# Reading a nanobody interface: an arginine-rich site on a DUF1801 protein

The most distinctive residue of this site is an arginine on a target helix, held by two different aspartates of the binder. The target is a DUF1801 domain-containing protein from Archaea, and the binder is a nanobody, which meets it through its three variable loops (CDRs). The structures here are models, and every verdict on binding is a forecast computed from the modelled interface, not a laboratory measurement. Whether any of these designs truly binds is unknown.

Target sequence: MLRRLRRTIQAAAPDAEEVLSYGMPAFRQRRILVYFAAFKDHCSLFVGSAGVRRQFSAELGPFMTGKGTARFTPDRPLPARLVTRIVKARVAEIAVRRAT

Starting nanobody: QVQLQESGGGLVQAGGSLRLSCAASGGTISDYDIAWFRQAPGKAREFAAGIIQILNIPDYEDSVKGRFTISRDNAKNTMYLQMNSLKPEDTAVYYCAAREADVDDYFPGPDEHKYWGKGTQVTVSS

Predicted complex (target, then binder):
Amino acid sequence: MLRRLRRTIQAAAPDAEEVLSYGMPAFRQRRILVYFAAFKDHCSLFVGSAGVRRQFSAELGPFMTGKGTARFTPDRPLPARLVTRIVKARVAEIAVRRAT
Amino acid sequence: QVQLQESGGGLVQAGGSLRLSCAASGGTISDYDIAWFRQAPGKAREFAAGIIQILNIPDYEDSVKGRFTISRDNAKNTMYLQMNSLKPEDTAVYYCAAREADVDDYFPGPDEHKYWGKGTQVTVSS
Repeated sequence: MLRRLRRTIQAAAPDAEEVLSYGMPAFRQRRILVYFAAFKDHCSLFVGSAGVRRQFSAELGPFMTGKGTARFTPDRPLPARLVTRIVKARVAEIAVRRAT
Repeated sequence: QVQLQESGGGLVQAGGSLRLSCAASGGTISDYDIAWFRQAPGKAREFAAGIIQILNIPDYEDSVKGRFTISRDNAKNTMYLQMNSLKPEDTAVYYCAAREADVDDYFPGPDEHKYWGKGTQVTVSS
């Protein structure tokens, strides 16, 4: 499950680096793009800014369990196209903001 | 729109303590990254301490680590800054500021914070 997610994120943001931030896996391109985590029975993706979440709210709705967190499973995966668009929107957002 | 009100500032001797409060209304504190910024005389407004909402982790500017403790009480919709071992260089106006929660692992500068309190003066005498 996470292997496919990693490939999708890396394809959408080829300059991003996978890092551990406060012990949580993340991708960073100047700033954090997303956090992600695997649990016993699901995975979670912590999605970008409130603006990015609003842009994709209709598509994210079935997966959202709290503010900023999308939960998915093998039986109900996050669509790769949605992940790609979310990551690209976050990259574009970061490009117009200061790093610090 | 969330509104923020600081309290707890004042005059204190070096080595003393103060506790600042930031009460929120018109919004729920847990929906935001909320931080304290401070502005010393003649200087830019700079980050002091904050809670990174997505990680639920406090973050501190290096000069205040070990002396300042940030916390929040979601039931009272309030954030606190306990300031111990105060130094004259801590003299500043302290501002509570908020932005909608994000995935950053650090607090960005003041330009990314949309909501601000009016500030409370902290003066540390030698």

Residues are numbered sequentially along each chain as shown.

## The site and the starting design

The arginine was target R90. In the starting model, binder D102 and D104, both in CDR3, formed salt bridges with it. D102 also paired with target R97, and D104 with target R31. Around this patch, binder E100 paired with target R54, D105 with R28, and E112 with R31 and R97. Binder D31, in CDR1, paired with target K67.

The second feature was greasy. Binder V103, at the heart of CDR3, sat against target I32, Y35, F46 and G48. From CDR2, I54 lay on F46, L55 on Y22 and Y35, and I57 on Y22. This design was the first parent, the running best against which each trial was judged.

## The CDR3 core and its CDR2 neighbours

Trial 1 combined L55->I in CDR2 with V103->P in CDR3. Model output for the pair: strongly impaired binding to the target. The parent stayed. L55 had rested on target Y22 and Y35, and V103 on I32, Y35, F46 and G48, but the variant could not be placed reliably, so its new contacts are unknown. Proline's rigid ring may have been a poor substitute for valine, though the trial cannot separate the two mutations.

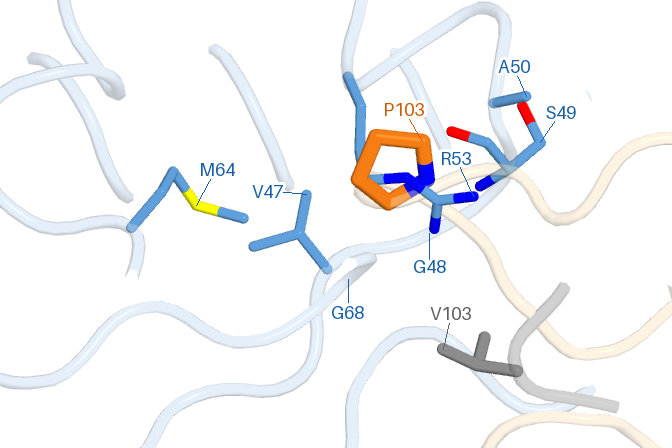
Close-up of V103->P, with the variant laid onto the parent's pose: old side chain gray, new one orange, and target residues, including V47, G48 and A50, blue. Throughout, dashed lines are the polar contacts of just the one model drawn; the text goes by what most predictions agree on, which may be fewer bonds.

Trial 2 paired two CDR3 mutations, D102->G and Y106->W. Within the binder, this change sharply decreased its predicted affinity for the target, and the parent was kept. D102 had bridged target R90 and R97 and touched S49, while Y106 had lain on R31. Glycine has no charge to offer two arginines, which probably contributed. No trustworthy pose emerged to show what W106 did.

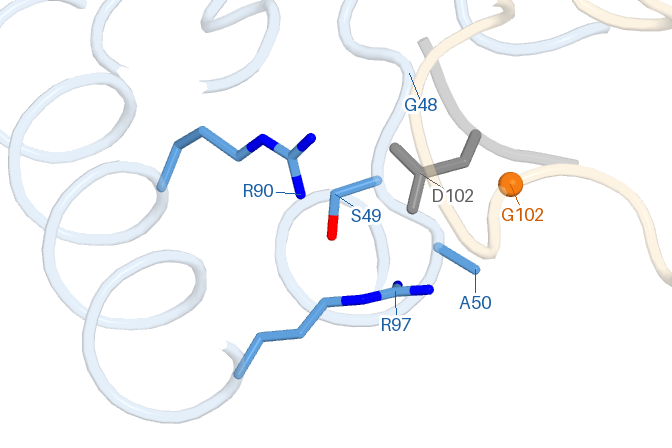
Close-up of D102->G, with target G48, S49, A50, R90 and R97 drawn.

Trial 3 brought V103->F together with D111->N, also in CDR3. Given these mutations, the variant was expected to fall far short of the parent in binding the target, so neither was carried forward. V103 had filled the greasy spot by I32, Y35, F46 and G48; D111 had made no steady contact. Phenylalanine is also greasy but much larger, so a tight fit is a plausible reason, although the model could not settle the variant's position.

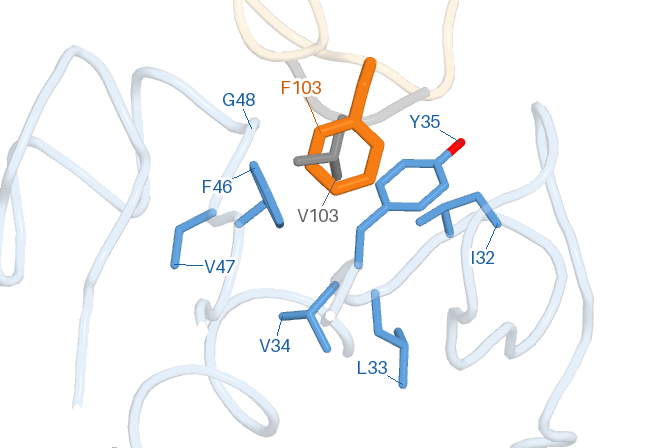
Close-up of V103->F, with target residues including I32, Y35, F46 and G48 drawn.

Trial 4 joined I57->M in CDR2 to Y106->F in CDR3. As for this pair, the binder ended up binding much worse by prediction, and the parent was unchanged. I57 had leaned on target Y22 and Y106 on R31. Both replacements were still hydrophobic or aromatic, so the old contacts alone do not explain so large a drop, and the new ones could not be resolved.

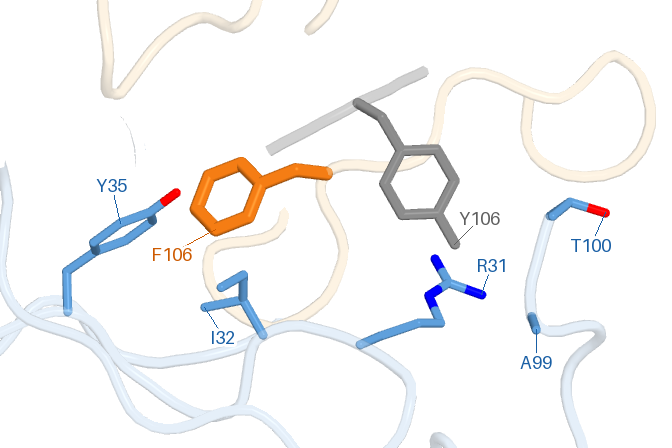
Close-up of Y106->F, with the variant laid onto the parent's pose and target R31, I32, Y35, A99 and T100 drawn.

Trial 5 made three mutations: I54->R and I57->L in CDR2, and V103->Y in CDR3. Model output for the trio: severely impaired binding to the target. The parent survived again. I54 had covered target F46, I57 had met Y22, and V103 had occupied its greasy spot. A positive charge at 54 suits neither F46 nor the nearby K67, a likely part of the problem, but without a dependable pose the blame cannot be divided.

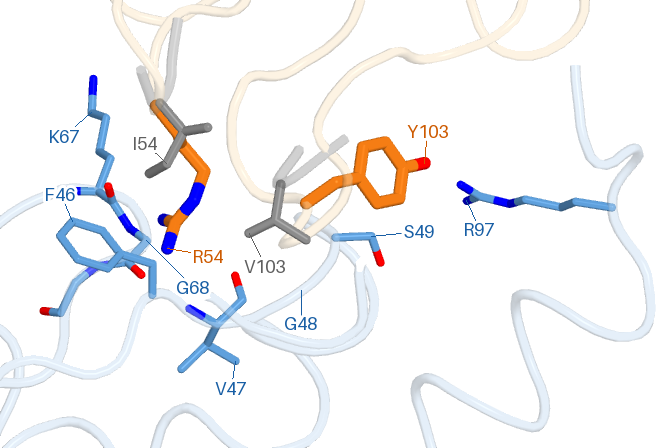
Close-up of V103->Y and I54->R, with the variant laid onto the parent's pose and target residues including F46, G48, K67 and R97 drawn.

## Around target Y22

Trial 6 put I52->F in CDR2 alongside Y106->R in CDR3. Within the binder, this change increased its predicted affinity for the target, and both mutations passed into a new parent. I52 had made no steady contact, whereas F52 lay on target Y22. Y106 gave up its place on R31, and R106 only grazed Y22. Elsewhere, the backbones of D102 and target G48 formed a hydrogen bond, D104 settled against R31, and D31 no longer packed on K67. The aromatic contact at Y22 may have helped, but the pair was not separated.

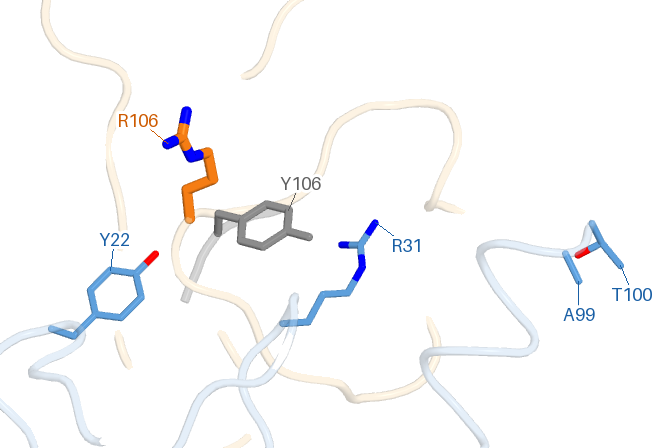
Close-up of Y106->R, with target Y22, R31, A99 and T100 drawn.

Trial 7 returned position 52 to isoleucine, F52->I, and added L55->F beside it. Given these mutations, the variant was expected to fall far short of the parent in binding the target, and F52 and L55 were retained. Locally little seemed wrong: I52 still touched target Y22, and F55 kept M24 and F46 while adding Y22 and Y35. But the side chain of Q53 lost a hydrogen bond to the backbone of K67, D59 lost one to Y22, and I54 left G48. The bulkier F55 may have disturbed these neighbours.

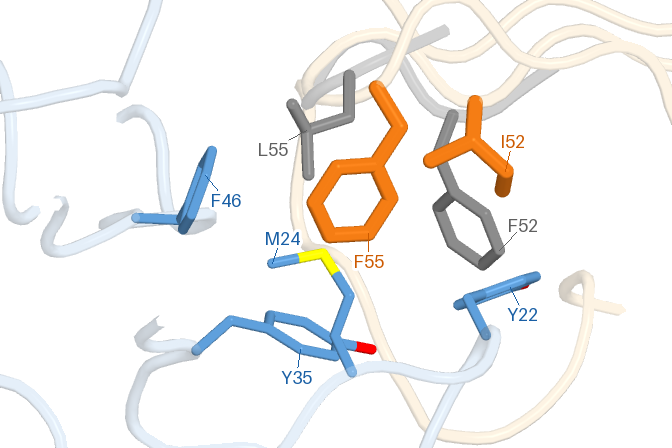
Close-up of L55->F and F52->I, with target Y22, M24, Y35 and F46 drawn.

Trial 8 changed two CDR3 residues, D104->S and R106->L. As for this pair, the binder ended up binding far worse in the model's estimate, so the parent held. D104 had packed on target R31 and formed a salt bridge with it; R106 had only brushed Y22. Serine is polar but uncharged, and the missing salt bridge is the likelier weakness. No well-defined pose was available to confirm it.

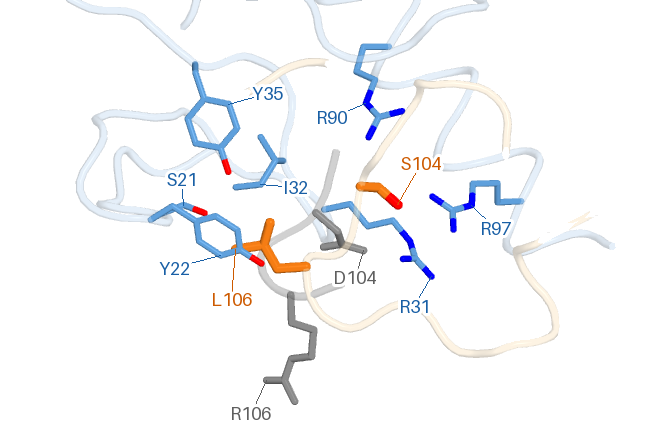
Close-up of D104->S and R106->L, with the variant laid onto the parent's pose and target residues including Y22, R31 and R90 drawn.

Trial 9 again made F52->I, this time with F107->I and D111->E in CDR3. Model output for the three: improved binding to the target. All became part of the new parent. The whole pose shifted. I52 lost its steady contact with Y22, and I107 lost the backbone hydrogen bond that F107 had made there. E111 lightly touched target R98, D31 packed on K67 again, I54 reached Y35, and the backbone of A101 bonded to R53. Q53, however, lost its hydrogen bonds to R53 and K67. The contacts do not single out a cause, but F52 was evidently not indispensable.

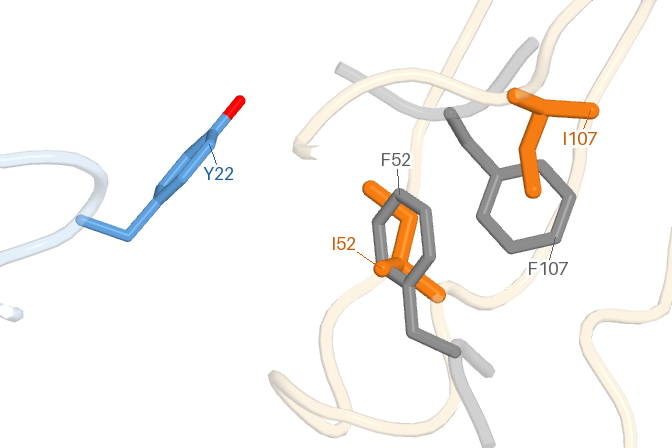
Close-up of F52->I and F107->I, with target Y22 drawn.

## From the greasy strands to the arginine patch

Trial 10 combined L55->I with V103->M and D104->Y. Within the binder, this change greatly decreased its predicted affinity for the target, and the parent stood. I55 kept the contacts of L55 with Y22, M24 and Y35, and M103 still lay across the greasy strands. Y104, however, lost the salt bridges of D104 with target R31 and R90, gaining only a backbone hydrogen bond to Y35. Losing that negative charge is the most plausible reason.

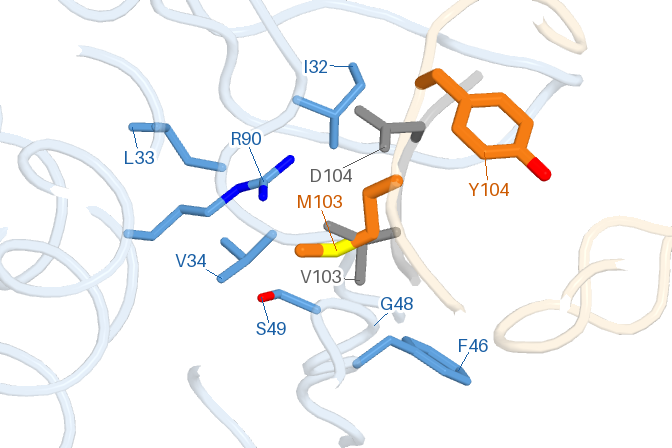
Close-up of V103->M and D104->Y, with target residues including I32, F46, G48 and R90 drawn.

Trial 11 joined I54->M in CDR2 to D102->Y in CDR3. Given these mutations, the variant was expected to fall well short of the parent in binding the target, and it was set aside. I54 had rested on Y35 and F46, and D102 had bridged R90 and R97. Tyrosine cannot replace a full negative charge between two arginines, which fits the result, though the variant's pose was too uncertain to check.

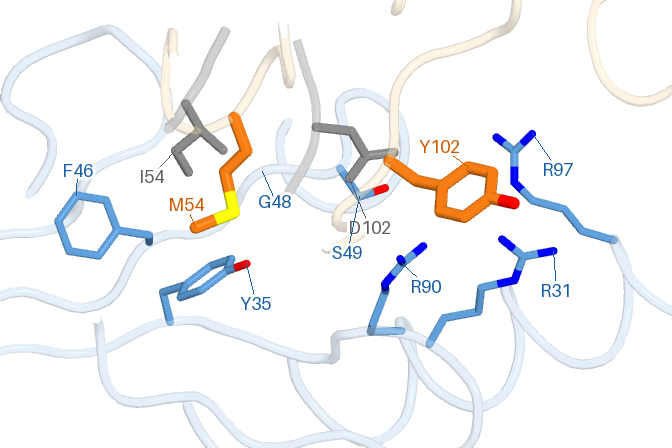
Close-up of D102->Y and I54->M, with target residues including F46, S49, R90 and R97 drawn.

Trial 12 made two CDR2 mutations, I52->L and P58->T. As for this pair, the binder ended up binding better by prediction, and both were carried into the new parent. Neither position made steady contact before or after. Nearby, L55 moved from Y22 onto F46, the backbone of D105 bonded to Y22, and I54 and V103 both left Y35. These mixed changes do not explain the gain.

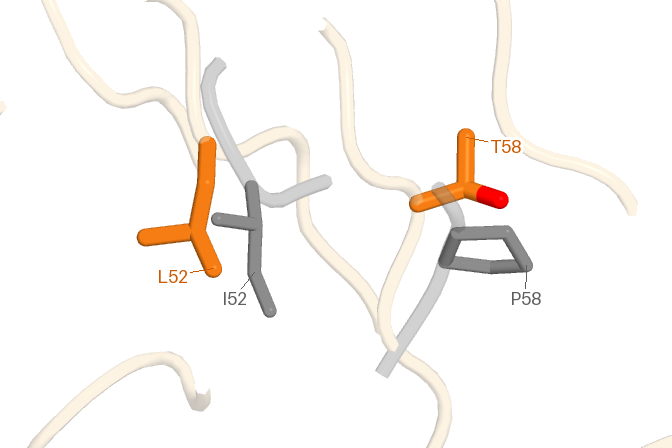
Close-up of I52->L and P58->T, with no target residue near enough to be drawn.

Trial 13 mutated I54->Y in CDR2 and E100->V and A101->E in CDR3. Model output for the trio: drastically impaired binding to the target. The parent was unchanged. I54 had covered F46, K67 and G68, E100 had paired with R54 and packed on A50, and the backbone of A101 had bonded to R53. Valine could not keep the salt bridge to R54, a probable cost. The other two contributions remain unresolved, as does the pose.

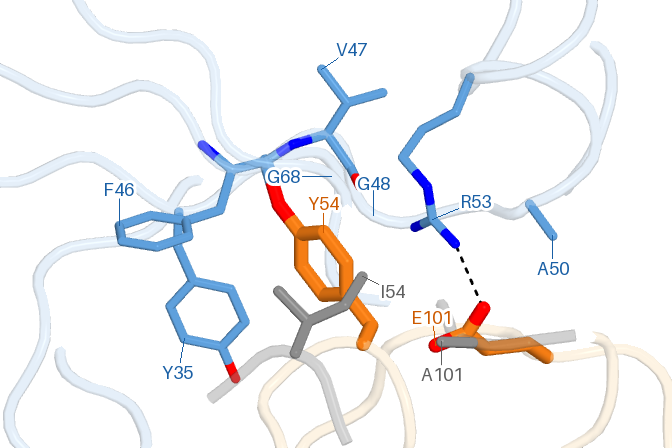
Close-up of I54->Y and A101->E, with target residues including F46, A50, R53 and G68 drawn.

Trial 14 paired N56->G in CDR2 with A101->L in CDR3. Within the binder, this change decreased its predicted affinity for the target, a plain loss rather than a collapse, and the parent remained. Position 56 made no steady contact either way. L101 kept the backbone bond to R53, added one with the backbone of A50, and packed on K67. L55, meanwhile, left F46. On contacts alone, the loss is not explained.

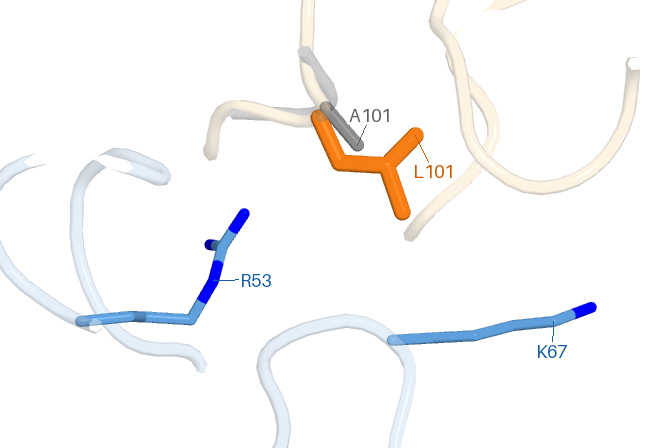
Close-up of A101->L, with target R53 and K67 drawn.

Trial 15 set D59->G in CDR2 beside D102->Y in CDR3. Given these mutations, the variant was expected to fall far short of the parent in binding the target, and neither was adopted. D59 had only skimmed Y22. D102 had bridged R90 and R97, despite lying close to the like-charged E93. Loss of its charge again offers the simpler explanation, but no firm pose was obtained.

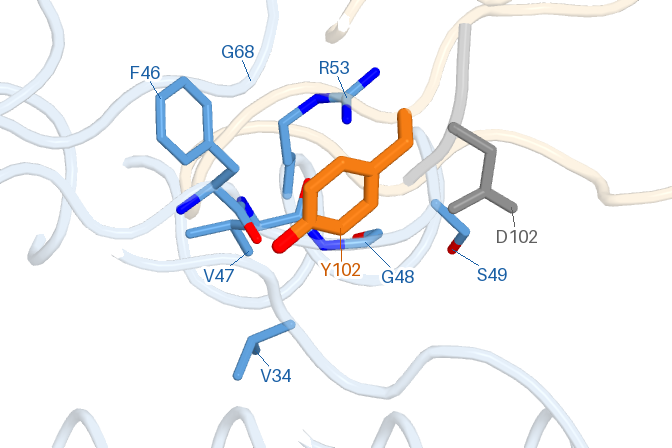
Close-up of D102->Y, with the variant laid onto the parent's pose and target residues including F46, G48, S49 and R53 drawn.

Trial 16 combined L55->F with V103->G. As for this pair, the binder ended up binding worse by prediction, clearly but not drastically, so the parent was kept. F55 held the same neighbours as L55: M24, Y35 and F46. G103 merely skimmed the surface where V103 had packed on I32, F46, V47 and G48. With almost no side chain, glycine probably left that greasy spot underfilled.

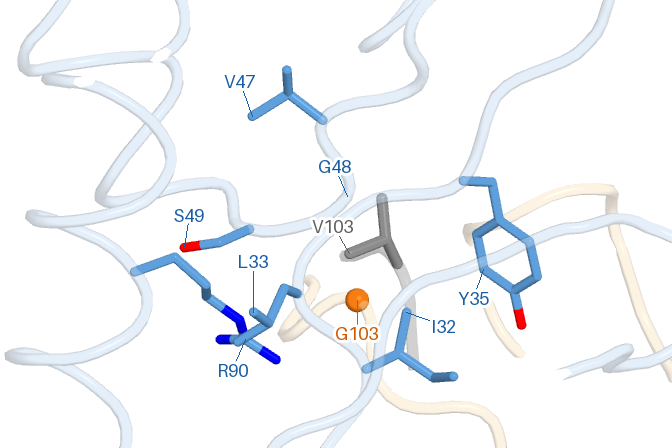
Close-up of V103->G, with target residues including I32, Y35, V47, G48 and R90 drawn.

## The assembled interface

The overall best was the parent set in trial 12. It differed from the start by I52->L, P58->T, Y106->R, F107->I and D111->E, and was predicted to bind far better.

Final nanobody: QVQLQESGGGLVQAGGSLRLSCAASGGTISDYDIAWFRQAPGKAREFAAGILQILNITDYEDSVKGRFTISRDNAKNTMYLQMNSLKPEDTAVYYCAAREADVDDRIPGPEEHKYWGKGTQVTVSS

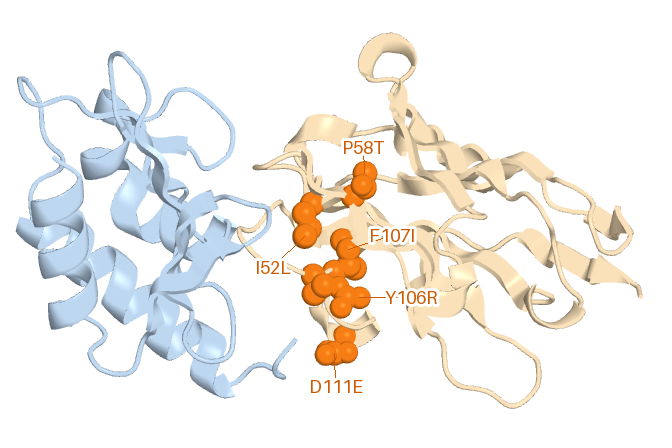
The whole final complex, with the target pale blue, the binder pale orange, and the side chains that differ from the start shown as orange spheres.

## What this target wants from a binder

The predictions favored negative charge facing the target's arginines. D102 served R90 and R97, and D104 served R31 and R90; every replacement tried at either position came out far worse, though always with another mutation alongside. E100, facing R54, had the same role but was tested only once, within a trio. D31, D105 and E112 also made salt bridges but were never varied.

The greasy strands favored a medium-sized hydrophobic side chain at 103. Proline, phenylalanine, tyrosine, methionine and glycine all accompanied losses, so valine looks well matched in size, although no trial isolated it. Leucine at 55 and isoleucine at 54 and 57 were likewise the safer choices, with the same doubt. Alanine at 101 outlasted both glutamate and leucine.

Other positions were more forgiving. Phenylalanine, isoleucine and leucine at 52 each appeared in an improved design, and R106, I107, E111 and T58 arrived in winning combinations, their separate effects unknown. The predictions therefore favored keeping the acidic residues and the compact greasy core, avoiding uncharged substitutes at 102 and 104 and oversized or missing side chains at 103, and exploring the edges of the interface instead.